Designing a minibinder against a bacterial protein acetyllysine N-acetyltransferase

The starting design is a helical minibinder of 69 residues, modelled against a bacterial protein acetyllysine N-acetyltransferase. Every structure and binding outcome here comes from computation, not experiment.

Target sequence: MAAEPSIDDLSILAMKTITPGKNENHLEEAVTKFRQARSAAALTGAGISVASGIADFRSPGGVWTVFSPDEYATLDVFLHNPHKAWKLYREMGRGLIGKKPSTGHRVLAELEKNGFLKGLITQNVDNLHQAAGSRNVFEIHGDHQHLHCLQCGHTVQVTEVHYRMAEVPACERCRYPYKPNVVLFGEQVRSLGQIEELLAGCDLLLVIGTSAGVYPAAGFPALVKDRGGLVYEFNRETALSAASYRRRDPLADYFFEGDLAVTLPLFGRAVLPD

Starting design: MSEELVKRLASMDYEELKAELRRQIEASRGDPVLQAFFDSFLDIVERNGGDTPIPLRWFLNWLAQYLAR

The binder's third and fourth helices form most of the interface. Its Phe37, Ser40, Phe41, Ile44, Trp58 and Phe59 gather around Tyr215, on a target loop. To one side, binder Ile25, Asp39 and Leu42 meet the target loop carrying Tyr245 and Arg246. To the other, binder Asn61 and Gln65 hydrogen-bond to the target backbone at Glu187 and Val189. Binder Arg57 and Arg69 form salt bridges with target Asp70 and Glu196, respectively.

1. If the binder is given F37Q, in its third helix, it will likely bind the target better. Phe37 lies against target Tyr215, Pro216, Gly219 and Phe220. Glutamine keeps only Pro216 and Gly219 but hydrogen-bonds to the Pro216 backbone, while binder Ser40 gains hydrogen bonds to target Tyr215 and Ala218. A polar side chain able to pair with backbone seems to suit this spot better than a large ring. The change is carried forward, making this variant the running best.

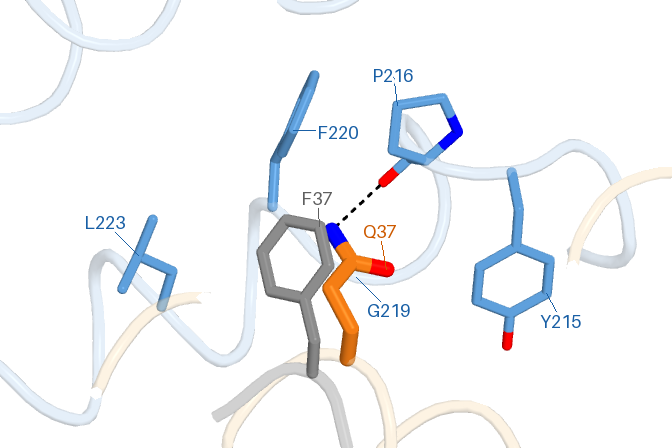
F37Q beside target Tyr215, Pro216, Gly219 and Phe220, with the old side chain gray, the new one orange and target residues blue. Here and below, any dashes link polar atoms that lie close in one sampled model; the text goes by what most predictions agree on, which may be fewer bonds.

2. W58R, in the fourth helix, probably impairs binding severely. Trp58 rests against target His141, Phe185, Val214 and Tyr215. Arginine keeps all but Val214 and adds a hydrogen bond to the backbone of target Val183. Even so, a flexible, charged chain is presumably a poor substitute for a broad ring among these largely aromatic neighbors. Trp58 stays.

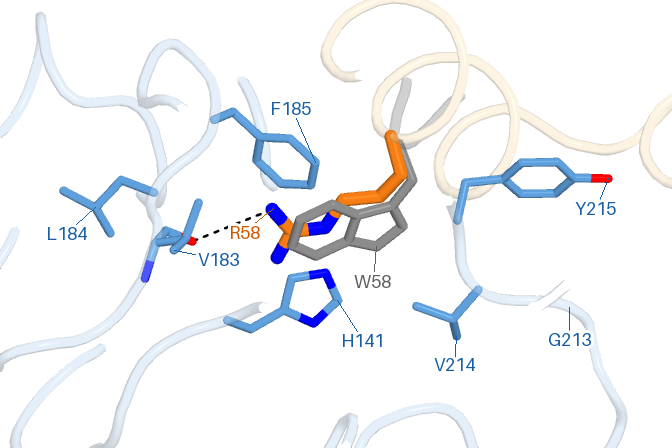
W58R among target His141, Val183, Phe185, Val214 and Tyr215.

3. The N61E variant is predicted to leave this binder far less able to bind the target. Asn61, in the fourth helix, hydrogen-bonds to the backbone of target Gly186 and Glu187. Glutamate keeps the Gly186 bond and touches target Phe185, but loses Glu187. It is longer, negatively charged and unable to donate a hydrogen bond, any of which could spoil the match. The change is dropped.

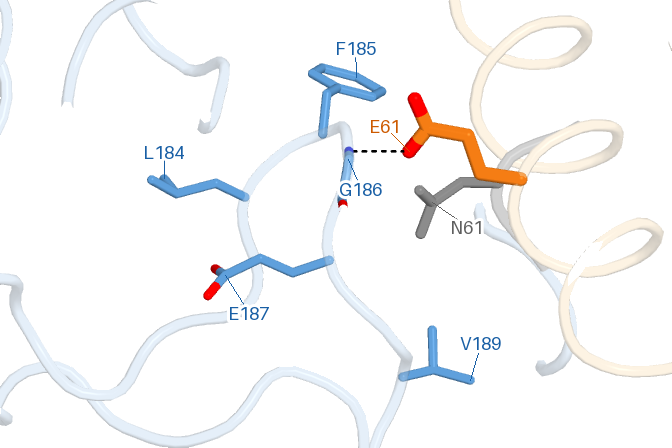
N61E beside target Phe185, Gly186 and Glu187.

4. Next to the running best, the variant with R47L and N61P is expected to bind much worse. Beforehand, Arg47 in the binder's third helix touches target Ala242, and Asn61 bonds to the target backbone. The variant cannot be placed reliably, so its contacts are unknown. Proline removes the side-chain amide and may distort the fourth helix, but the two changes cannot be judged separately. Neither is kept.

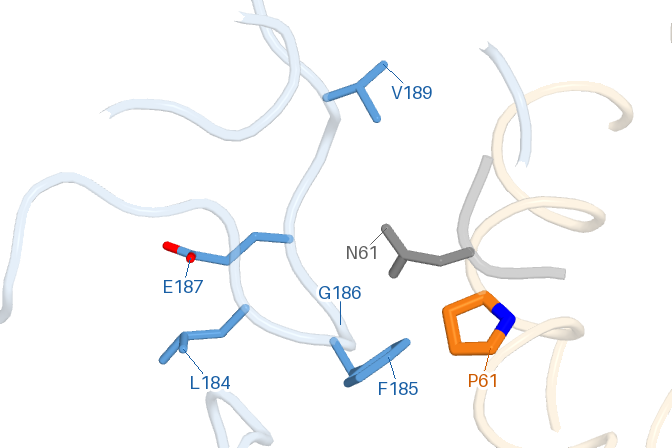
N61P near target Phe185, Gly186 and Glu187.

5. Variant F41L, assessed against the target, shows a large predicted loss in affinity. Phe41, in the third helix, lies against target Tyr215, and with leucine no dependable binding arrangement emerges. Leucine is still hydrophobic, which suggests that the size or flatness of the ring matters. Phe41 stays.

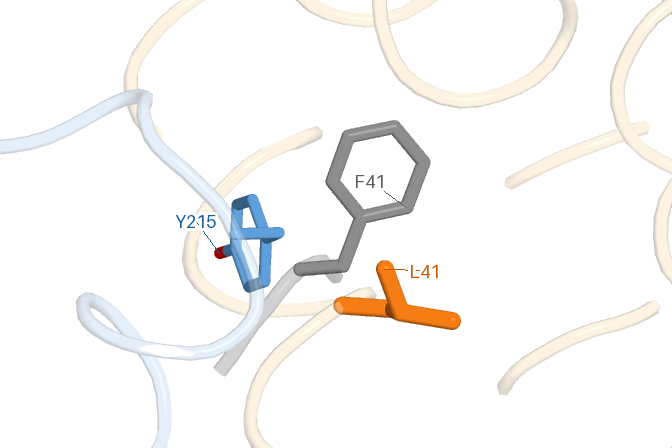
F41L beside target Tyr215, with the variant laid onto the earlier design's pose.

6. With W62F introduced, the binder's predicted affinity for the target rises. Both rings reach from the fourth helix to target Leu192 and Pro216. Elsewhere, binder Ser40 settles against target Tyr215, and binder Gln65 loses touch with Leu192. The smaller ring may fit more comfortably, though these contacts do not clearly explain the gain. W62F joins F37Q in the running best.

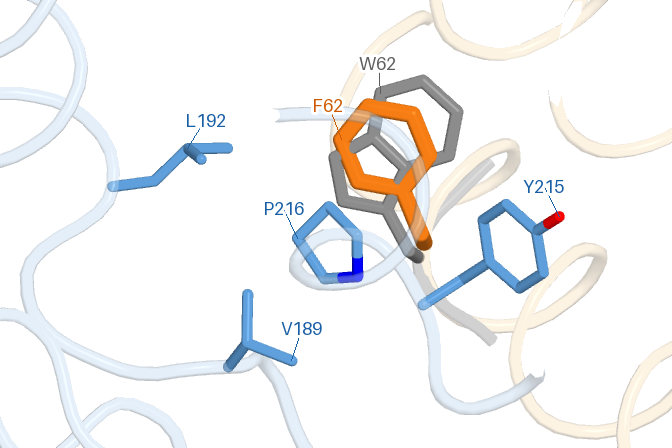
W62F beside target Val189, Leu192, Tyr215 and Pro216.

7. If the binder is given F62I, it will likely bind the target much worse. Phe62 covers target Leu192 and Pro216, whereas the isoleucine variant has no trustworthy placement. Since tryptophan and phenylalanine both make these contacts, a short, branched side chain may lack the reach or flat face required. Phe62 stays.

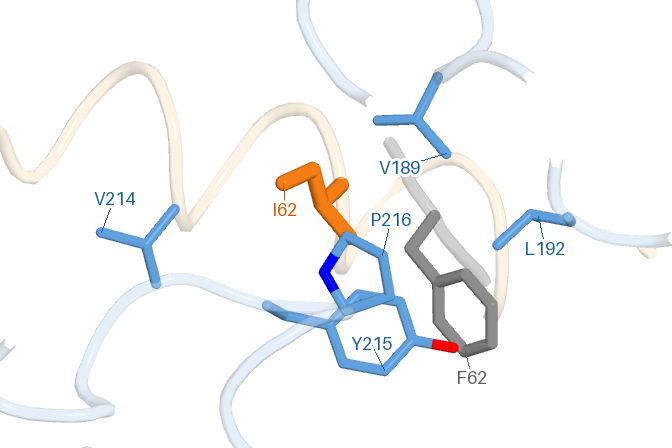
F62I near target Leu192, Tyr215 and Pro216.

8. F41V probably weakens binding greatly. It removes the ring that meets target Tyr215, and the resulting complex is too uncertain to read. Valine is smaller than leucine and less suited to a helix, so the result supports the idea that this position needs the ring. The change is dropped.

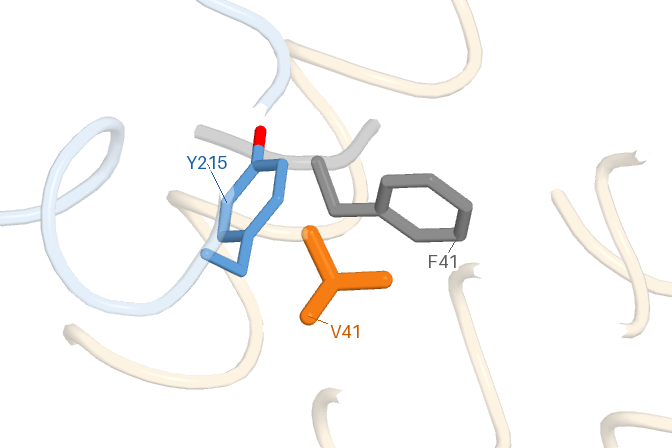
F41V beside target Tyr215, with the variant superimposed on the earlier design's pose.

9. The variant combining A36L and R69Y is expected to leave the binder far less able to bind. Ala36, in the third helix, sits against target Ala222 and Leu223, while the binder's terminal Arg69 pairs with target Glu196. No reliable contacts can be assigned afterward. Leucine may crowd a close approach between helices, and tyrosine cannot form the salt bridge, so either or both could be responsible. Neither is kept.

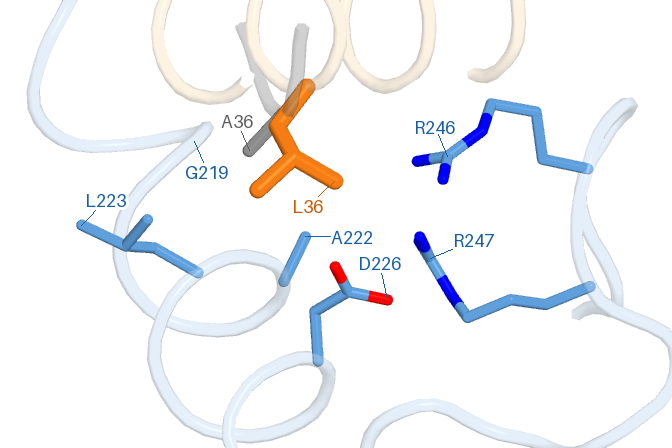
A36L facing target Gly219, Ala222, Leu223 and Asp226.

10. Compared with the running best, the L42Y variant is predicted to bind much worse. Leu42, in the third helix, leans on target Tyr245, and with tyrosine the binder's position becomes uncertain. The larger, polar-tipped ring may not fit the space beside this target loop. Leu42 stays.

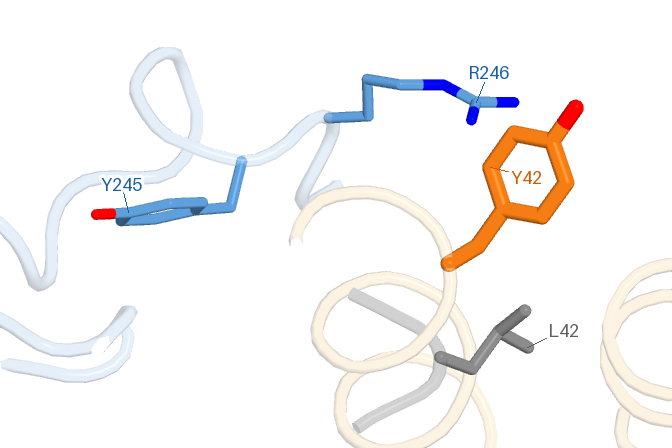
L42Y beside target Tyr245 and Arg246.

11. Variant F41I comes out with a large computed loss in affinity. Again the contact between binder Phe41 and target Tyr215 gives way to an unresolved arrangement. Leucine, valine and isoleucine all fare badly, strengthening the inference that aromatic shape is needed as well as hydrophobicity. Phe41 stays.

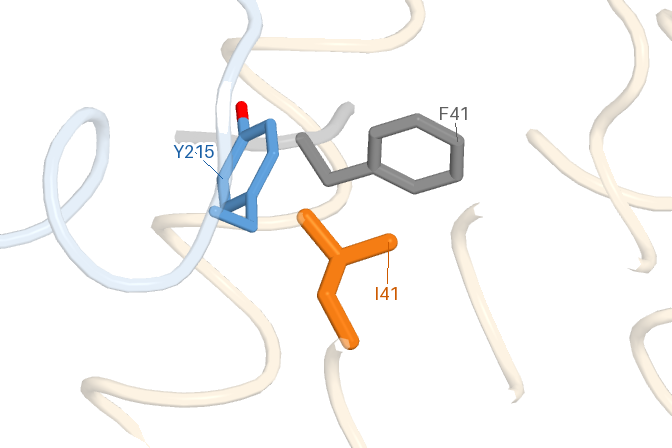
F41I beside target Tyr215, with the variant overlaid on the earlier design's pose.

12. With Q65K introduced, the modelled affinity falls sharply. Gln65, late in the fourth helix, touches target Gln188 and hydrogen-bonds to the backbone of target Val189. Where lysine would sit is unclear. Its longer, charged side chain may be unable to reproduce the neutral amide's fit. The change is dropped.

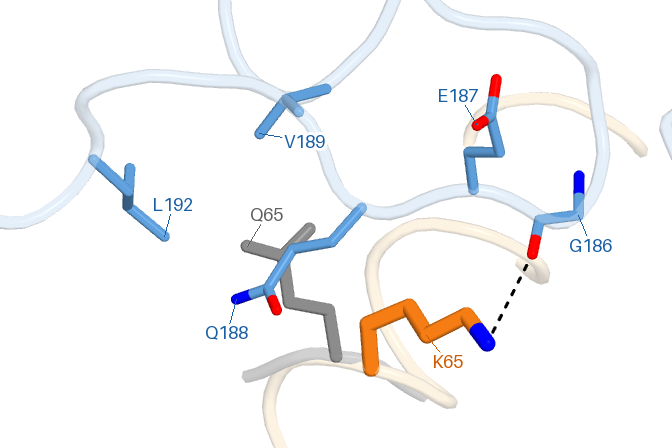
Q65K near target Gln188, Val189 and Leu192.

13. If the binder is given Q37G, it will likely bind far worse. Gln37's hydrogen bond to target Pro216 disappears, along with its packing against Pro216 and Gly219, and glycine makes only a backbone hydrogen bond to target Tyr215. Binder Ser40 and Pro55 also lose contacts. Removing the side chain plausibly leaves a gap and loosens the helix. Gln37 stays.

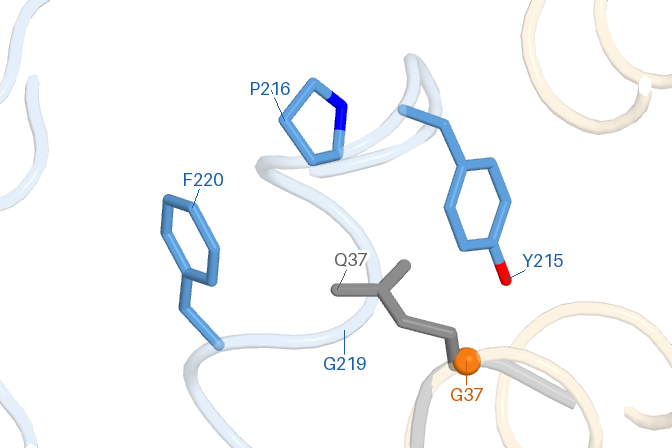
Q37G beside target Tyr215, Pro216, Gly219 and Phe220.

14. S40M probably impairs binding severely. Ser40, in the third helix, nestles against target Tyr215 and hydrogen-bonds both to it and to the backbone of target Ala218. The methionine variant yields no credible model of the complex. A reasonable inference is that this close approach has no room for a long side chain. Ser40 stays.

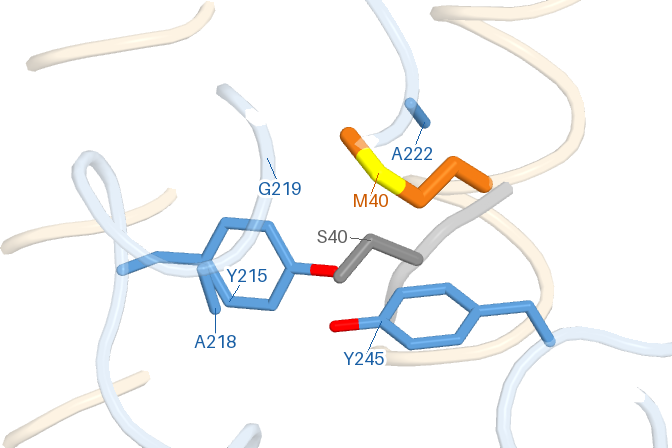
S40M among target Tyr215, Ala218, Gly219 and Ala222.

15. The variant with D39Y and W58L is predicted to leave the binder much less able to bind. Asp39, in the third helix, hydrogen-bonds to target Ser244 and forms salt bridges with target Arg246 and Arg247, while binder Trp58 lies against the target's aromatic cluster. The new contacts cannot be established. One change removes a complementary charge and the other a broad ring, and their shares of the loss are unknown. Neither is kept.

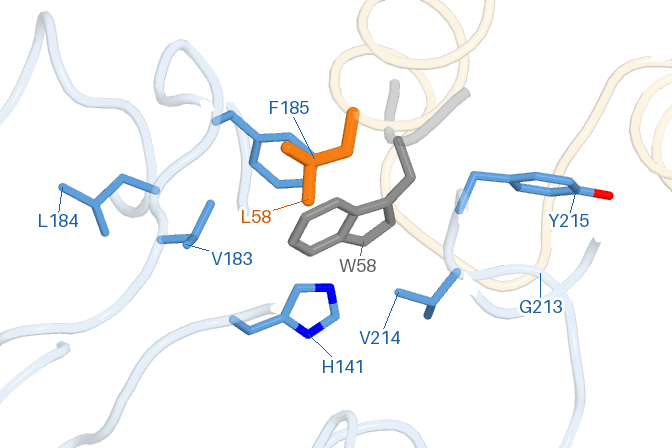
W58L among target His141, Phe185, Val214 and Tyr215, with the variant laid onto the earlier design's pose.

16. Next to the running best, the variant with V33M and I44E is expected to bind better. Both changes lie in the third helix. Val33 touches only target Leu223, whereas the longer methionine also reaches Phe220. Ile44 touches target Ala212, whereas glutamate hydrogen-bonds to the backbone of target Gly213. Binder Ser40 meanwhile keeps only its backbone bond to target Tyr215. Wider hydrophobic coverage, the new hydrogen bond or both may outweigh that loss. Both changes are carried forward.

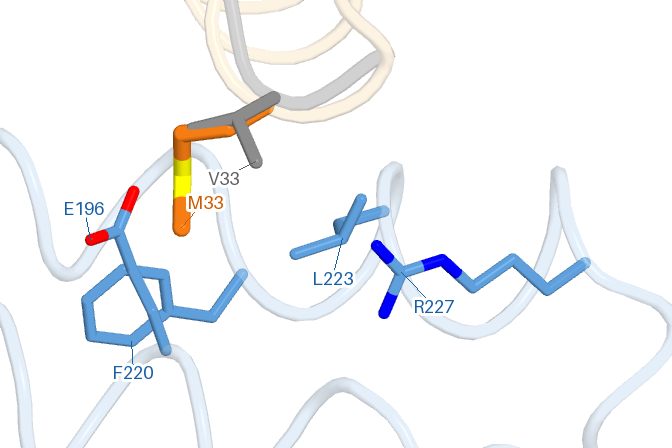
V33M beside target Phe220, Leu223 and Arg227.

17. Variant I25A shows essentially no change in predicted affinity. Ile25, in the second helix, touches target Tyr245 and Arg246, while alanine makes no lasting contact. Binder Asp39 loses its salt bridge to target Arg247 and nears the like-charged target Asp226, but binder Glu44 gains a hydrogen bond to target Tyr215. These shifts may cancel, or Ile25 may contribute little. The running best keeps Ile25.

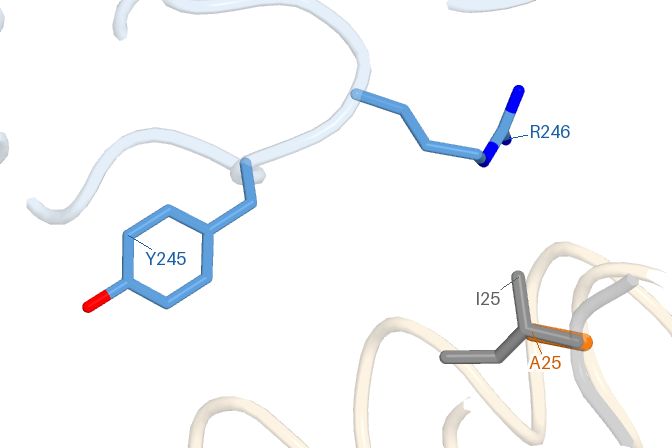
I25A beside target Tyr245 and Arg246.

The best design overall is variant 16, which carries V33M, F37Q, I44E and W62F. It is predicted to bind far better than the starting design, and its interface is modelled with confidence.

Final design: MSEELVKRLASMDYEELKAELRRQIEASRGDPMLQAQFDSFLDEVERNGGDTPIPLRWFLNFLAQYLAR

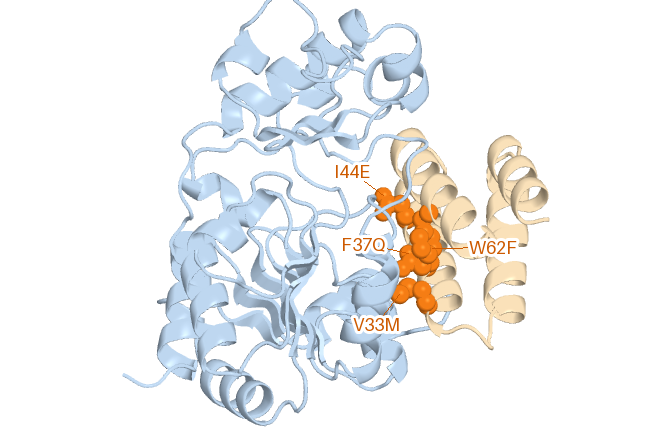
The whole final complex, with the target pale blue, the binder pale orange and side chains that differ from the start as orange spheres.

For this target, the predictions favor an aromatic core on the binder: Phe41 against target Tyr215, Trp58 among target His141, Phe185, Val214 and Tyr215, and Phe62, in preference to tryptophan, over target Leu192 and Pro216. Around that core they favor neutral amides that bond to the target backbone, namely Gln37, Asn61 and Gln65. They also favor a small serine at binder position 40 and leucine at 42. Binder Met33 and Glu44 are supported only as a pair. Its Ala36, Asp39, Arg47 and Arg69 seem worth keeping, though none is tested alone, while position 25 tolerates alanine.

The predictions argue against aliphatic replacements at binder positions 41 and 62, arginine at 58, glutamate at 61, lysine at 65, glycine at 37, and bulkier side chains at 40 and 42.